Fitting a nanobody to the loops of a Hit-family phosphohydrolase

A protein surface that mixes greasy side chains with exposed backbone poses two chemical problems at once. The hydrocarbon needs covering, while any polar group that loses its water needs a new hydrogen-bond partner. That is the situation at this site on the promiscuous Hit-family phosphohydrolase (adenosine phosphoramidase) from Exiguobacterium, where a short stretch of helix lies among loops. All the structures and outcomes here are computed predictions, and none has been checked at the bench.

The target sequence is: MQKDNCIFCKIAKHEVPSHKVFENDEVLAFLDLSQVTKGHTLVIPKQHADHVYDLSVEDAQSVFAVVPEISRALQKETQAAGINILSNTGKVAGQSVSHFHIHLIPRHDKHDGFGAKWEVHNEDYTAEELAILANSISTHL

The binder is a 115-residue nanobody, starting as: QVQLQESGGGLVQAGGSLRLSCAASGSIDSFYAVTWYRQAPGKQREWVATMWHNGYLAYASSVEGRFTLSRDNAKNTVYLQMNSLKPEDTAVYYCNLFTSDDGYWGQGTQVTVSS

Predicted complex (target, then binder):
Amino acid sequence: MQKDNCIFCKIAKHEVPSHKVFENDEVLAFLDLSQVTKGHTLVIPKQHADHVYDLSVEDAQSVFAVVPEISRALQKETQAAGINILSNTGKVAGQSVSHFHIHLIPRHDKHDGFGAKWEVHNEDYTAEELAILANSISTHL
Amino acid sequence: QVQLQESGGGLVQAGGSLRLSCAASGSIDSFYAVTWYRQAPGKQREWVATMWHNGYLAYASSVEGRFTLSRDNAKNTVYLQMNSLKPEDTAVYYCNLFTSDDGYWGQGTQVTVSS
């Protein structure tokens, strides 16, 4: 459920203040203090899950159900031309707090301070290898 | 394993100052937040202040302007400087340190402000 050793659980219980954007029974959204761009917002389930792997179907539905509305509010407030929606899982992917969260990052242009490095490796694979890979992944579902 | 030790509490007259320390053993380069709480006899625990990993500082309205957070990375220590103390600040003060995965608590340090 909620953990005493998790800062986001403390925020969800209102034991540590946040700059709240949205709240219902299952979800809290609040400003990320980093403000990678103006309006940078986190959306969390109130119930603790370390990673996306631990997220129940119900919590996944609850969290993403509010994302469109918050995204529209961010667009209206910031006049953003776009939005990045991302969630980091694990330290290597940049997860800084082990409580599942979605970042909403309003975007204005290529120079607004957000960037993702994409090195493509498409030449390393044939169509047959990709078909095999896709099937292999599906067997774990 | 991180261990926390609070210190710096004591008895002080109203209007006086104290500096509380929250010292951590081990590496705290990657802490996410350090939070101070206080609990007076017969009252619920109250949030006092938070230092966030990115340098942001937040204070309860009851202490804003009087209390100041700082840190000394060489000593793995976060400080709570408490100025213009009031009898209402009398409490046990607890430090709570959060990393990405875990939270750690100290034993508390008593602050008593006499009128």
């Amino acid at each position: 459920m909620q953990k005493d050793n998790c800062i986001f659980c403390k925020i969800a219980k209102h034991e540590v203040p946040s700059h709240k954007v949205f709240e219902n029974d299952e979800v809290l959204a609040f400003l990320d203090l980093s403000q990678v761009t103006k309006g940078h917002t986190l959306v969390i389930p109130k119930q603790h899950a370390d990673h996306v792997y631990d997220l129940s179907v119900e919590d996944a539905q609850s969290v993403f159900a509010v994302v469109p509305e918050i995204s529209r509010a961010l667009q209206k407030e910031t006049q953003a031309a776009g939005i990045n929606i991302l969630s980091n899982t694990g330290k290597v992917a940049g997860q800084s707090v082990s409580h599942f969260h979605i970042h909403l990052i309003p975007r204005h242009d290529k120079h607004d301070g957000f960037g993702a490095k994409w090195e493509v490796h498409n030449e390393d694979y044939t169509a047959e290898e990709l078909a095999i890979l896709a099937n292999s992944i599906s067997t774990h579902l | 394993q991180v261990q926390l030790q609070e210190s710096g509490g004591g008895l002080v007259q109203a209007g006086g100052s104290l500096r509380l320390s929250c010292a951590a053993s081990g590496s705290i380069d990657s802490f996410y937040a350090v939070t101070w709480y206080r609990q007076a006899p017969g009252k619920q625990r109250e949030w006092v202040a938070t230092m966030w990993h990115n340098g942001y500082l937040a204070y309860a309205s009851s202490v804003e302007g009087r209390f100041t957070l700082s840190r000394d990375n060489a000593k793995n220590t976060v400080y709570l400087q408490m100025n213009s103390l009031k009898p209402e600040d009398t409490a046990v003060y607890y430090c709570n340190l959060f990393t990405s995965d875990d939270g750690y608590w100290g034993q508390g340090t008593q602050v008593t402000v006499s009128s």

Numbering runs sequentially along each chain, without an antibody scheme. At the start, the binder's Y32, A33, W52 and F98 gather around the target's helical I7. Binder W47 rests on target P17, binder Y56 lies against target L33, and CDR3 hydrogen-bonds to target N5 and S98. Each variant makes one or two swaps in the binder and is compared with the working design, the best one so far.

Binding-wise, the F98P/G103D variant is predicted to be severely impaired. Before the swaps, binder F98 packs against target N5, C6, I7 and K10, and binder G103 shares a backbone hydrogen bond with target N5. Afterwards, there is no reliable bound structure to inspect. Proline removes a broad ring and constrains the chain, while aspartate puts a charge where there was no side chain, so either could be responsible. The starting sequence remains the working design.

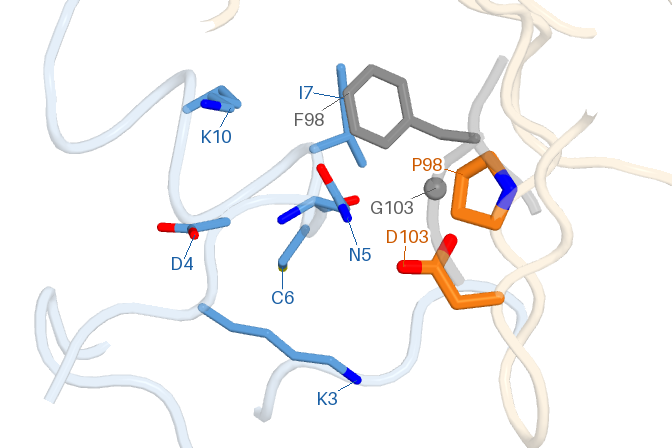
The F98P/G103D swaps near target N5, C6, I7 and K10, with old side chains in gray, new ones in orange and target residues in blue. Each close-up shows one of several predicted models, with close polar atoms joined by dashes; the text follows the consensus of the predictions, so the two can differ.

When T50W is applied, contact with the target should weaken sharply. Binder T50, in CDR2, only grazes target V16, and with tryptophan there the complex no longer settles into a credible arrangement. A light contact need not mean spare room, and the large indole probably does not fit. Threonine stays.

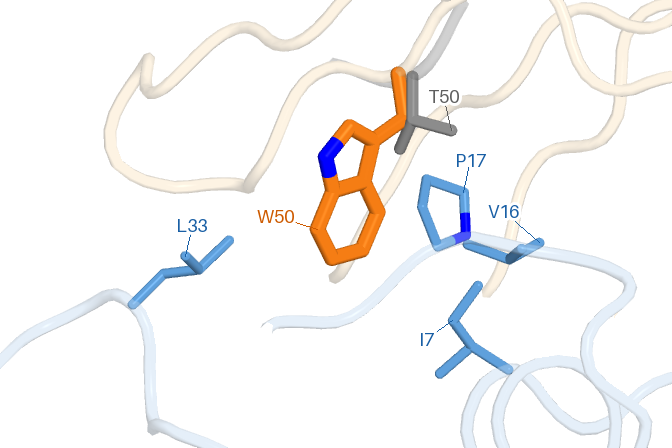
The T50W swap with target I7, V16, P17 and L33.

With the working design as the baseline, A58M raises predicted affinity. Binder A58, also in CDR2, makes no consistent contact, whereas methionine reaches target P17 and H19. Its flexible, nonpolar chain is well suited to settling against rings, and it probably extends the patch that binder W47 already covers. A58M joins the working design.

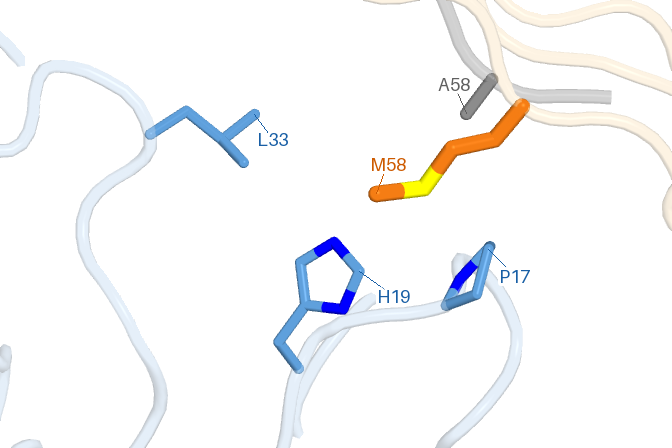
The A58M swap with target P17, H19 and L33.

The H53Y variant comes out improved in modelled binding. Histidine at this CDR2 position has no lasting partner, but tyrosine hydrogen-bonds to the backbone of target S34. The longer side chain, tipped with a hydroxyl, plausibly spans a gap that histidine cannot. This swap is carried forward too.

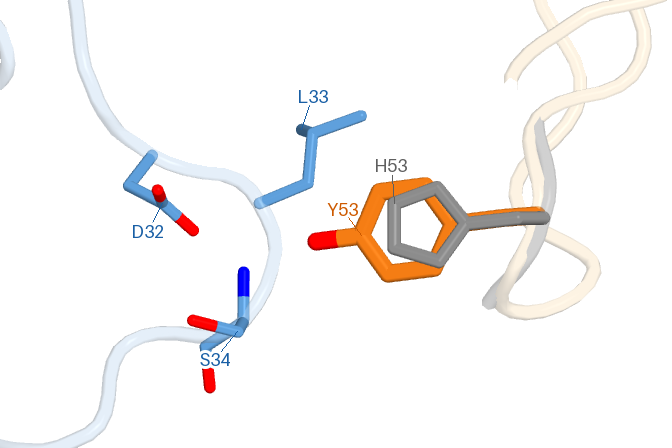
The H53Y swap with target D32, L33 and S34.

With F31I/T35V applied, the hold on the target should strengthen. Binder position 31, in CDR1, makes no regular contact as either residue. Position 35 goes from brushing target V16 to packing against it. Valine is about the size of threonine but has a methyl in place of the hydroxyl, a better match for a hydrocarbon neighbor. That makes T35V the likelier contributor, although the swaps are not tested separately. Both enter the working design.

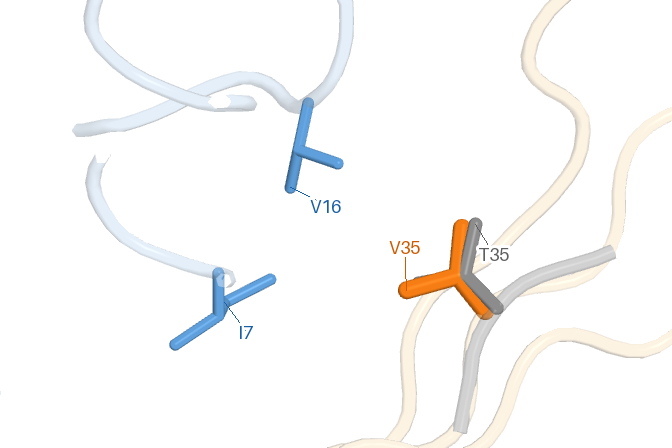
The T35V swap with target I7 and V16.

Against this new baseline, A33G/V35T lowers predicted affinity a great deal. Binder A33 loses its packing on target I7 as glycine, and position 35 lets go of target V16 as threonine. Binder F98 also comes away from target N5 and C6, although binder M58 regains a contact with target H19 that had lapsed. Stripping nonpolar surface from two nearby positions seems to loosen the center of the interface, but the cost cannot be divided between them. Neither swap is kept.

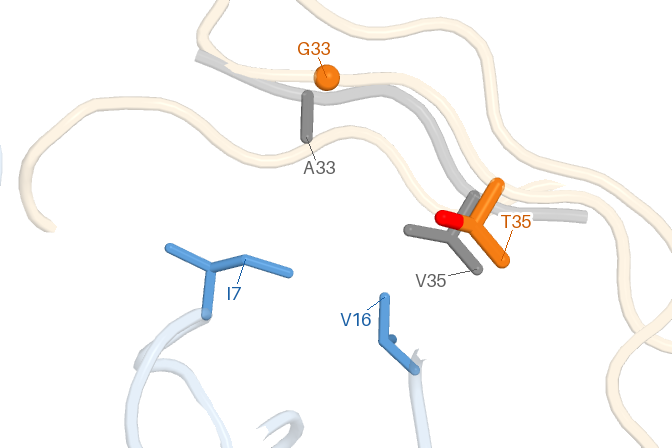
The A33G/V35T swaps with target I7 and V16.

For Y32T, computed binding is impaired. The ring of binder Y32 lies against target I7, F8 and V97, while threonine only skims I7, S96 and V97. Elsewhere, binder A33 loses target I7, binder W52 trades target V16 for I11, and binder N54 loses a hydrogen bond that the working design makes to the backbone of target L33. Threonine looks too short to bridge the helix and the neighboring loop, so tyrosine stays.

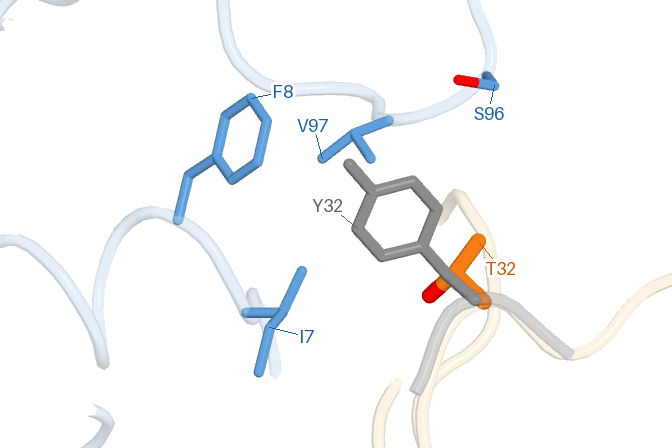
The Y32T swap with target I7, F8, S96 and V97.

When A33V is applied, the interaction should weaken. Valine packs on target I7 just as alanine does, but its neighbors rearrange. Binder Y32 loses target F8, binder W52 again shifts from target V16 to I11, and binder S100 picks up target S96. The branched side chain may be acting as a wedge in a space sized for a methyl group. The working design keeps alanine.

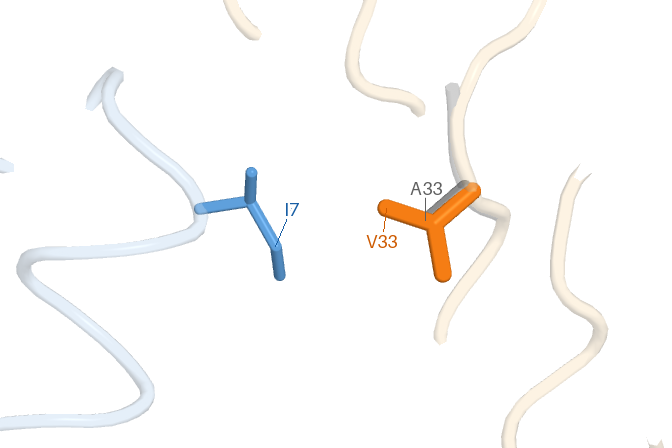
The A33V swap with target I7.

Relative to the working design, Y53I lowers expected affinity. The hydrogen bond from binder Y53 to the backbone of target S34 disappears, and isoleucine finds no stable contact in its place. A hydrocarbon side chain cannot partner a peptide group that way, which probably explains the loss. The swap is dropped.

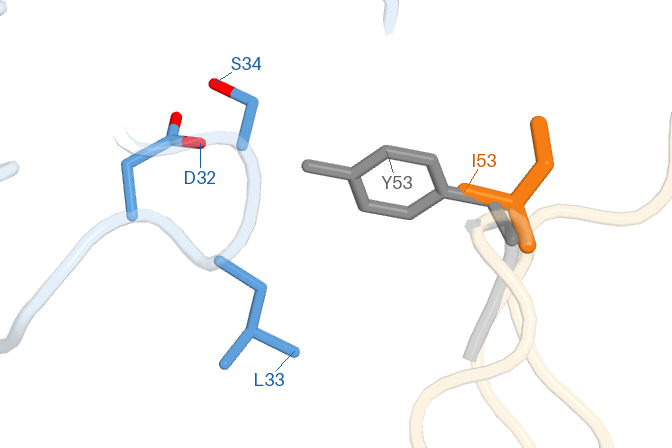
The Y53I swap with target D32, L33 and S34.

Predicted binding of the V35K/M58F variant is badly impaired. In the working design, binder V35 packs on target V16 and binder M58 on target P17; with both replaced, no dependable complex emerges. Lysine brings a long, charged side chain to a nonpolar contact, and phenylalanine is stiffer and wider than methionine. Burying the charge is an obvious suspect, but the pair does not reveal either swap's own effect. Both are discarded.

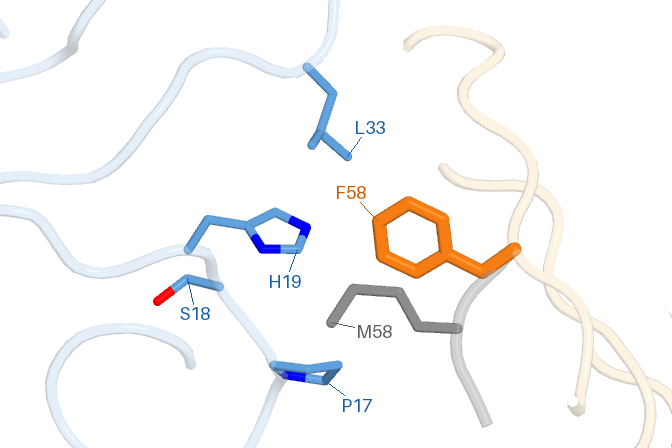
The M58F swap with target P17, S18, H19 and L33.

With Y53L in place, contact with the target should weaken. Like isoleucine, leucine gives up the bond to the backbone of target S34 and makes no persistent contact itself. A salt bridge appears between binder D29 and target K91, but evidently does not make up the difference. Two differently branched hydrocarbons now point to the value of tyrosine's reach and hydroxyl, and binder Y53 is retained.

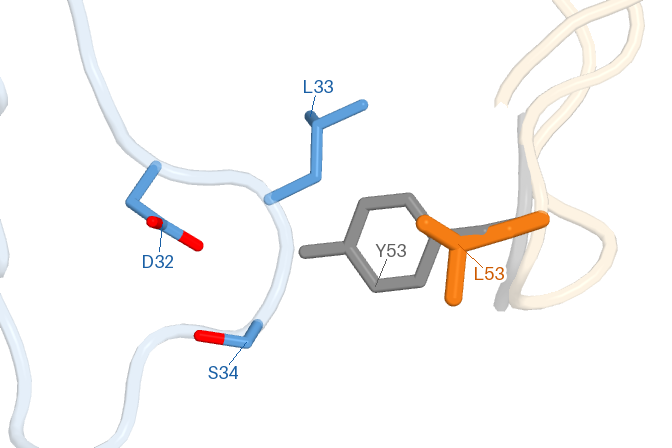
The Y53L swap with target D32, L33 and S34.

Measured against the working design, D29E keeps predicted affinity near baseline. Neither acid at this CDR1 position engages the target consistently, so the extra methylene probably just extends into solvent. Binder Y56 gains packing on target H19 without an evident benefit. Aspartate stays.

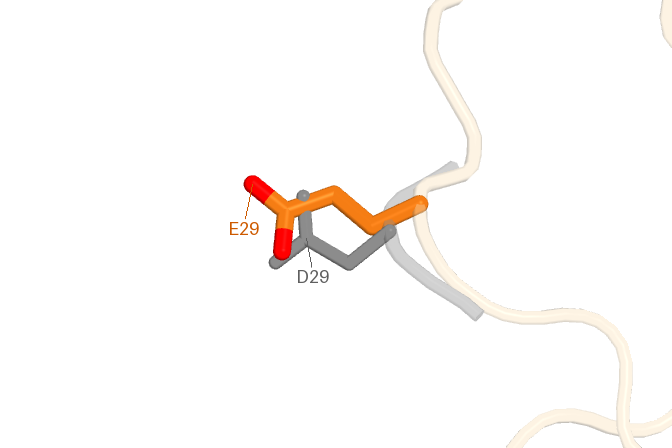
The D29E swap, with no target residue close enough to be drawn.

The Y32F variant is essentially unchanged in modelled binding. Phenylalanine covers target I7, F8 and V97 just as tyrosine does. Taken with the threonine result, this suggests that the ring does the work at binder position 32 and the hydroxyl is dispensable. With nothing gained, the working design keeps tyrosine.

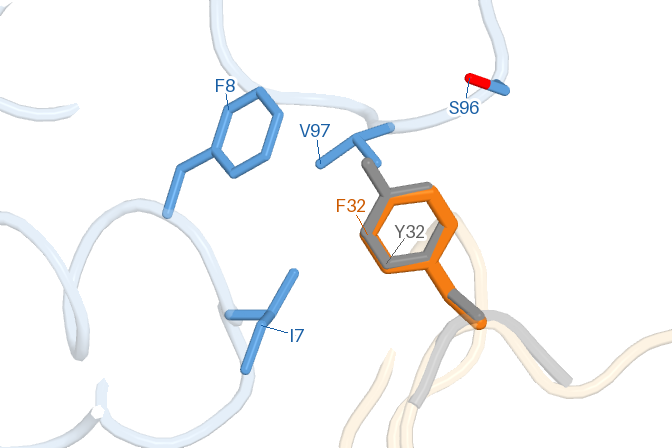
The Y32F swap with target I7, F8, S96 and V97.

When Y32F/D102W is applied, binding should weaken. Binder F32 again preserves the packing on target I7, F8 and V97. In CDR3, binder D102 by now makes only a glancing contact with target N5, and tryptophan packs against that residue. Since Y32F alone is about neutral, D102W is the probable cause, though the contacts do not show why. The pair is set aside.

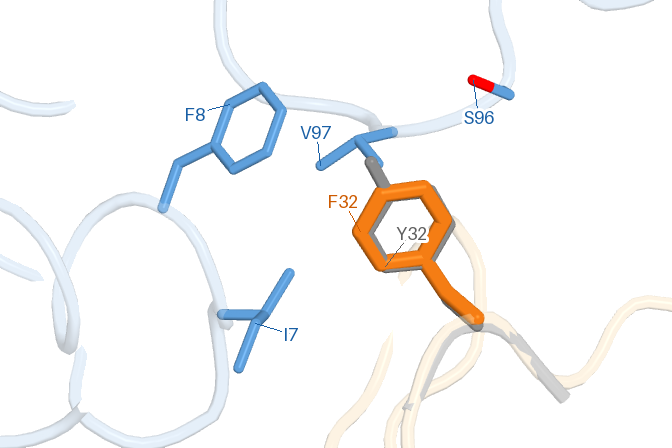
The Y32F swap from the Y32F/D102W variant, with target I7, F8, S96 and V97.

Compared with the working design, G103N lowers computed affinity. Binder G103 pairs backbone to backbone with target N5. Asparagine instead packs on N5 and hydrogen-bonds to the backbone of target D4, while binder A33 loses target I7. Glycine may permit a close backbone approach that a side chain disturbs, at a cost the new contacts do not repay. Glycine stays.

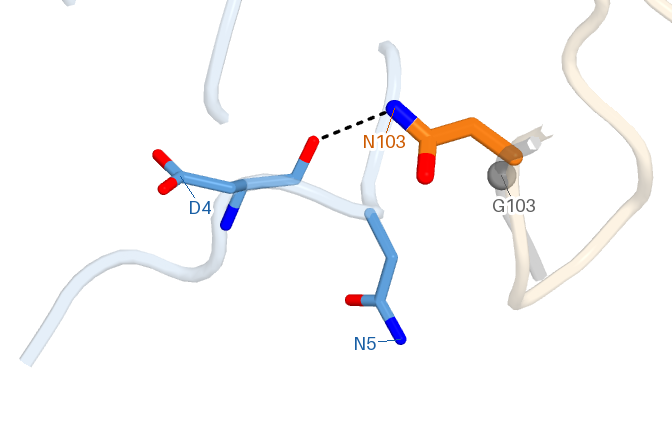
The G103N swap with target D4 and N5.

Binding-wise, the W52V variant is predicted to be heavily impaired. Binder W52 spans target I7, V16 and L33, whereas valine retains only a faint touch on L33. Binder A33 also loses target I7, and binder N54 loses its bond to the backbone of target L33. The broad indole appears both to cover this nonpolar patch and to hold its neighbors in position, so it remains.

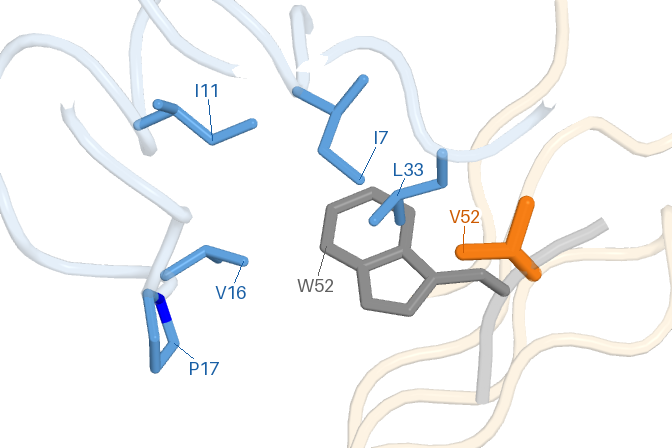
The W52V swap with target I7, I11, V16, P17 and L33.

The best design overall carries F31I/T35V/H53Y/A58M. It is predicted to bind far better than the start, with a confidently modelled interface.

Its sequence is: QVQLQESGGGLVQAGGSLRLSCAASGSIDSIYAVVWYRQAPGKQREWVATMWYNGYLMYASSVEGRFTLSRDNAKNTVYLQMNSLKPEDTAVYYCNLFTSDDGYWGQGTQVTVSS

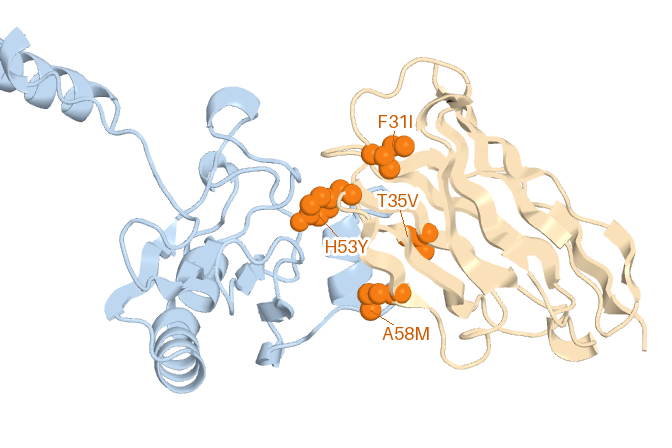
The final complex, with the target in pale blue, the binder in pale orange and the side chains that differ from the start as orange spheres.

For this target, the predictions favor closely fitted nonpolar cover over its I7, F8, V16, P17 and L33. On the binder, that means an aromatic ring at 32, either tyrosine or phenylalanine, a large tryptophan at 52 and a small alanine at 33. Valine at 35 meets target V16, and flexible methionine at 58 joins binder W47 on target P17. Binder F98 lies across the start of the helix and binder Y56 against target L33, though neither is varied on its own.

Around that core, the models favor hydrogen bonds to the target's backbone: binder Y53 to target S34, binder N54 to target L33, binder S100 to target S98, and binder G103 to target N5. They argue against shrinking the rings at binder positions 32 and 52, putting aliphatic residues at 53, or adding bulk at 33, 50, 103 and probably 102. Proline at 98, glycine at 33 and lysine at 35 also call for caution, though each is seen only alongside another swap.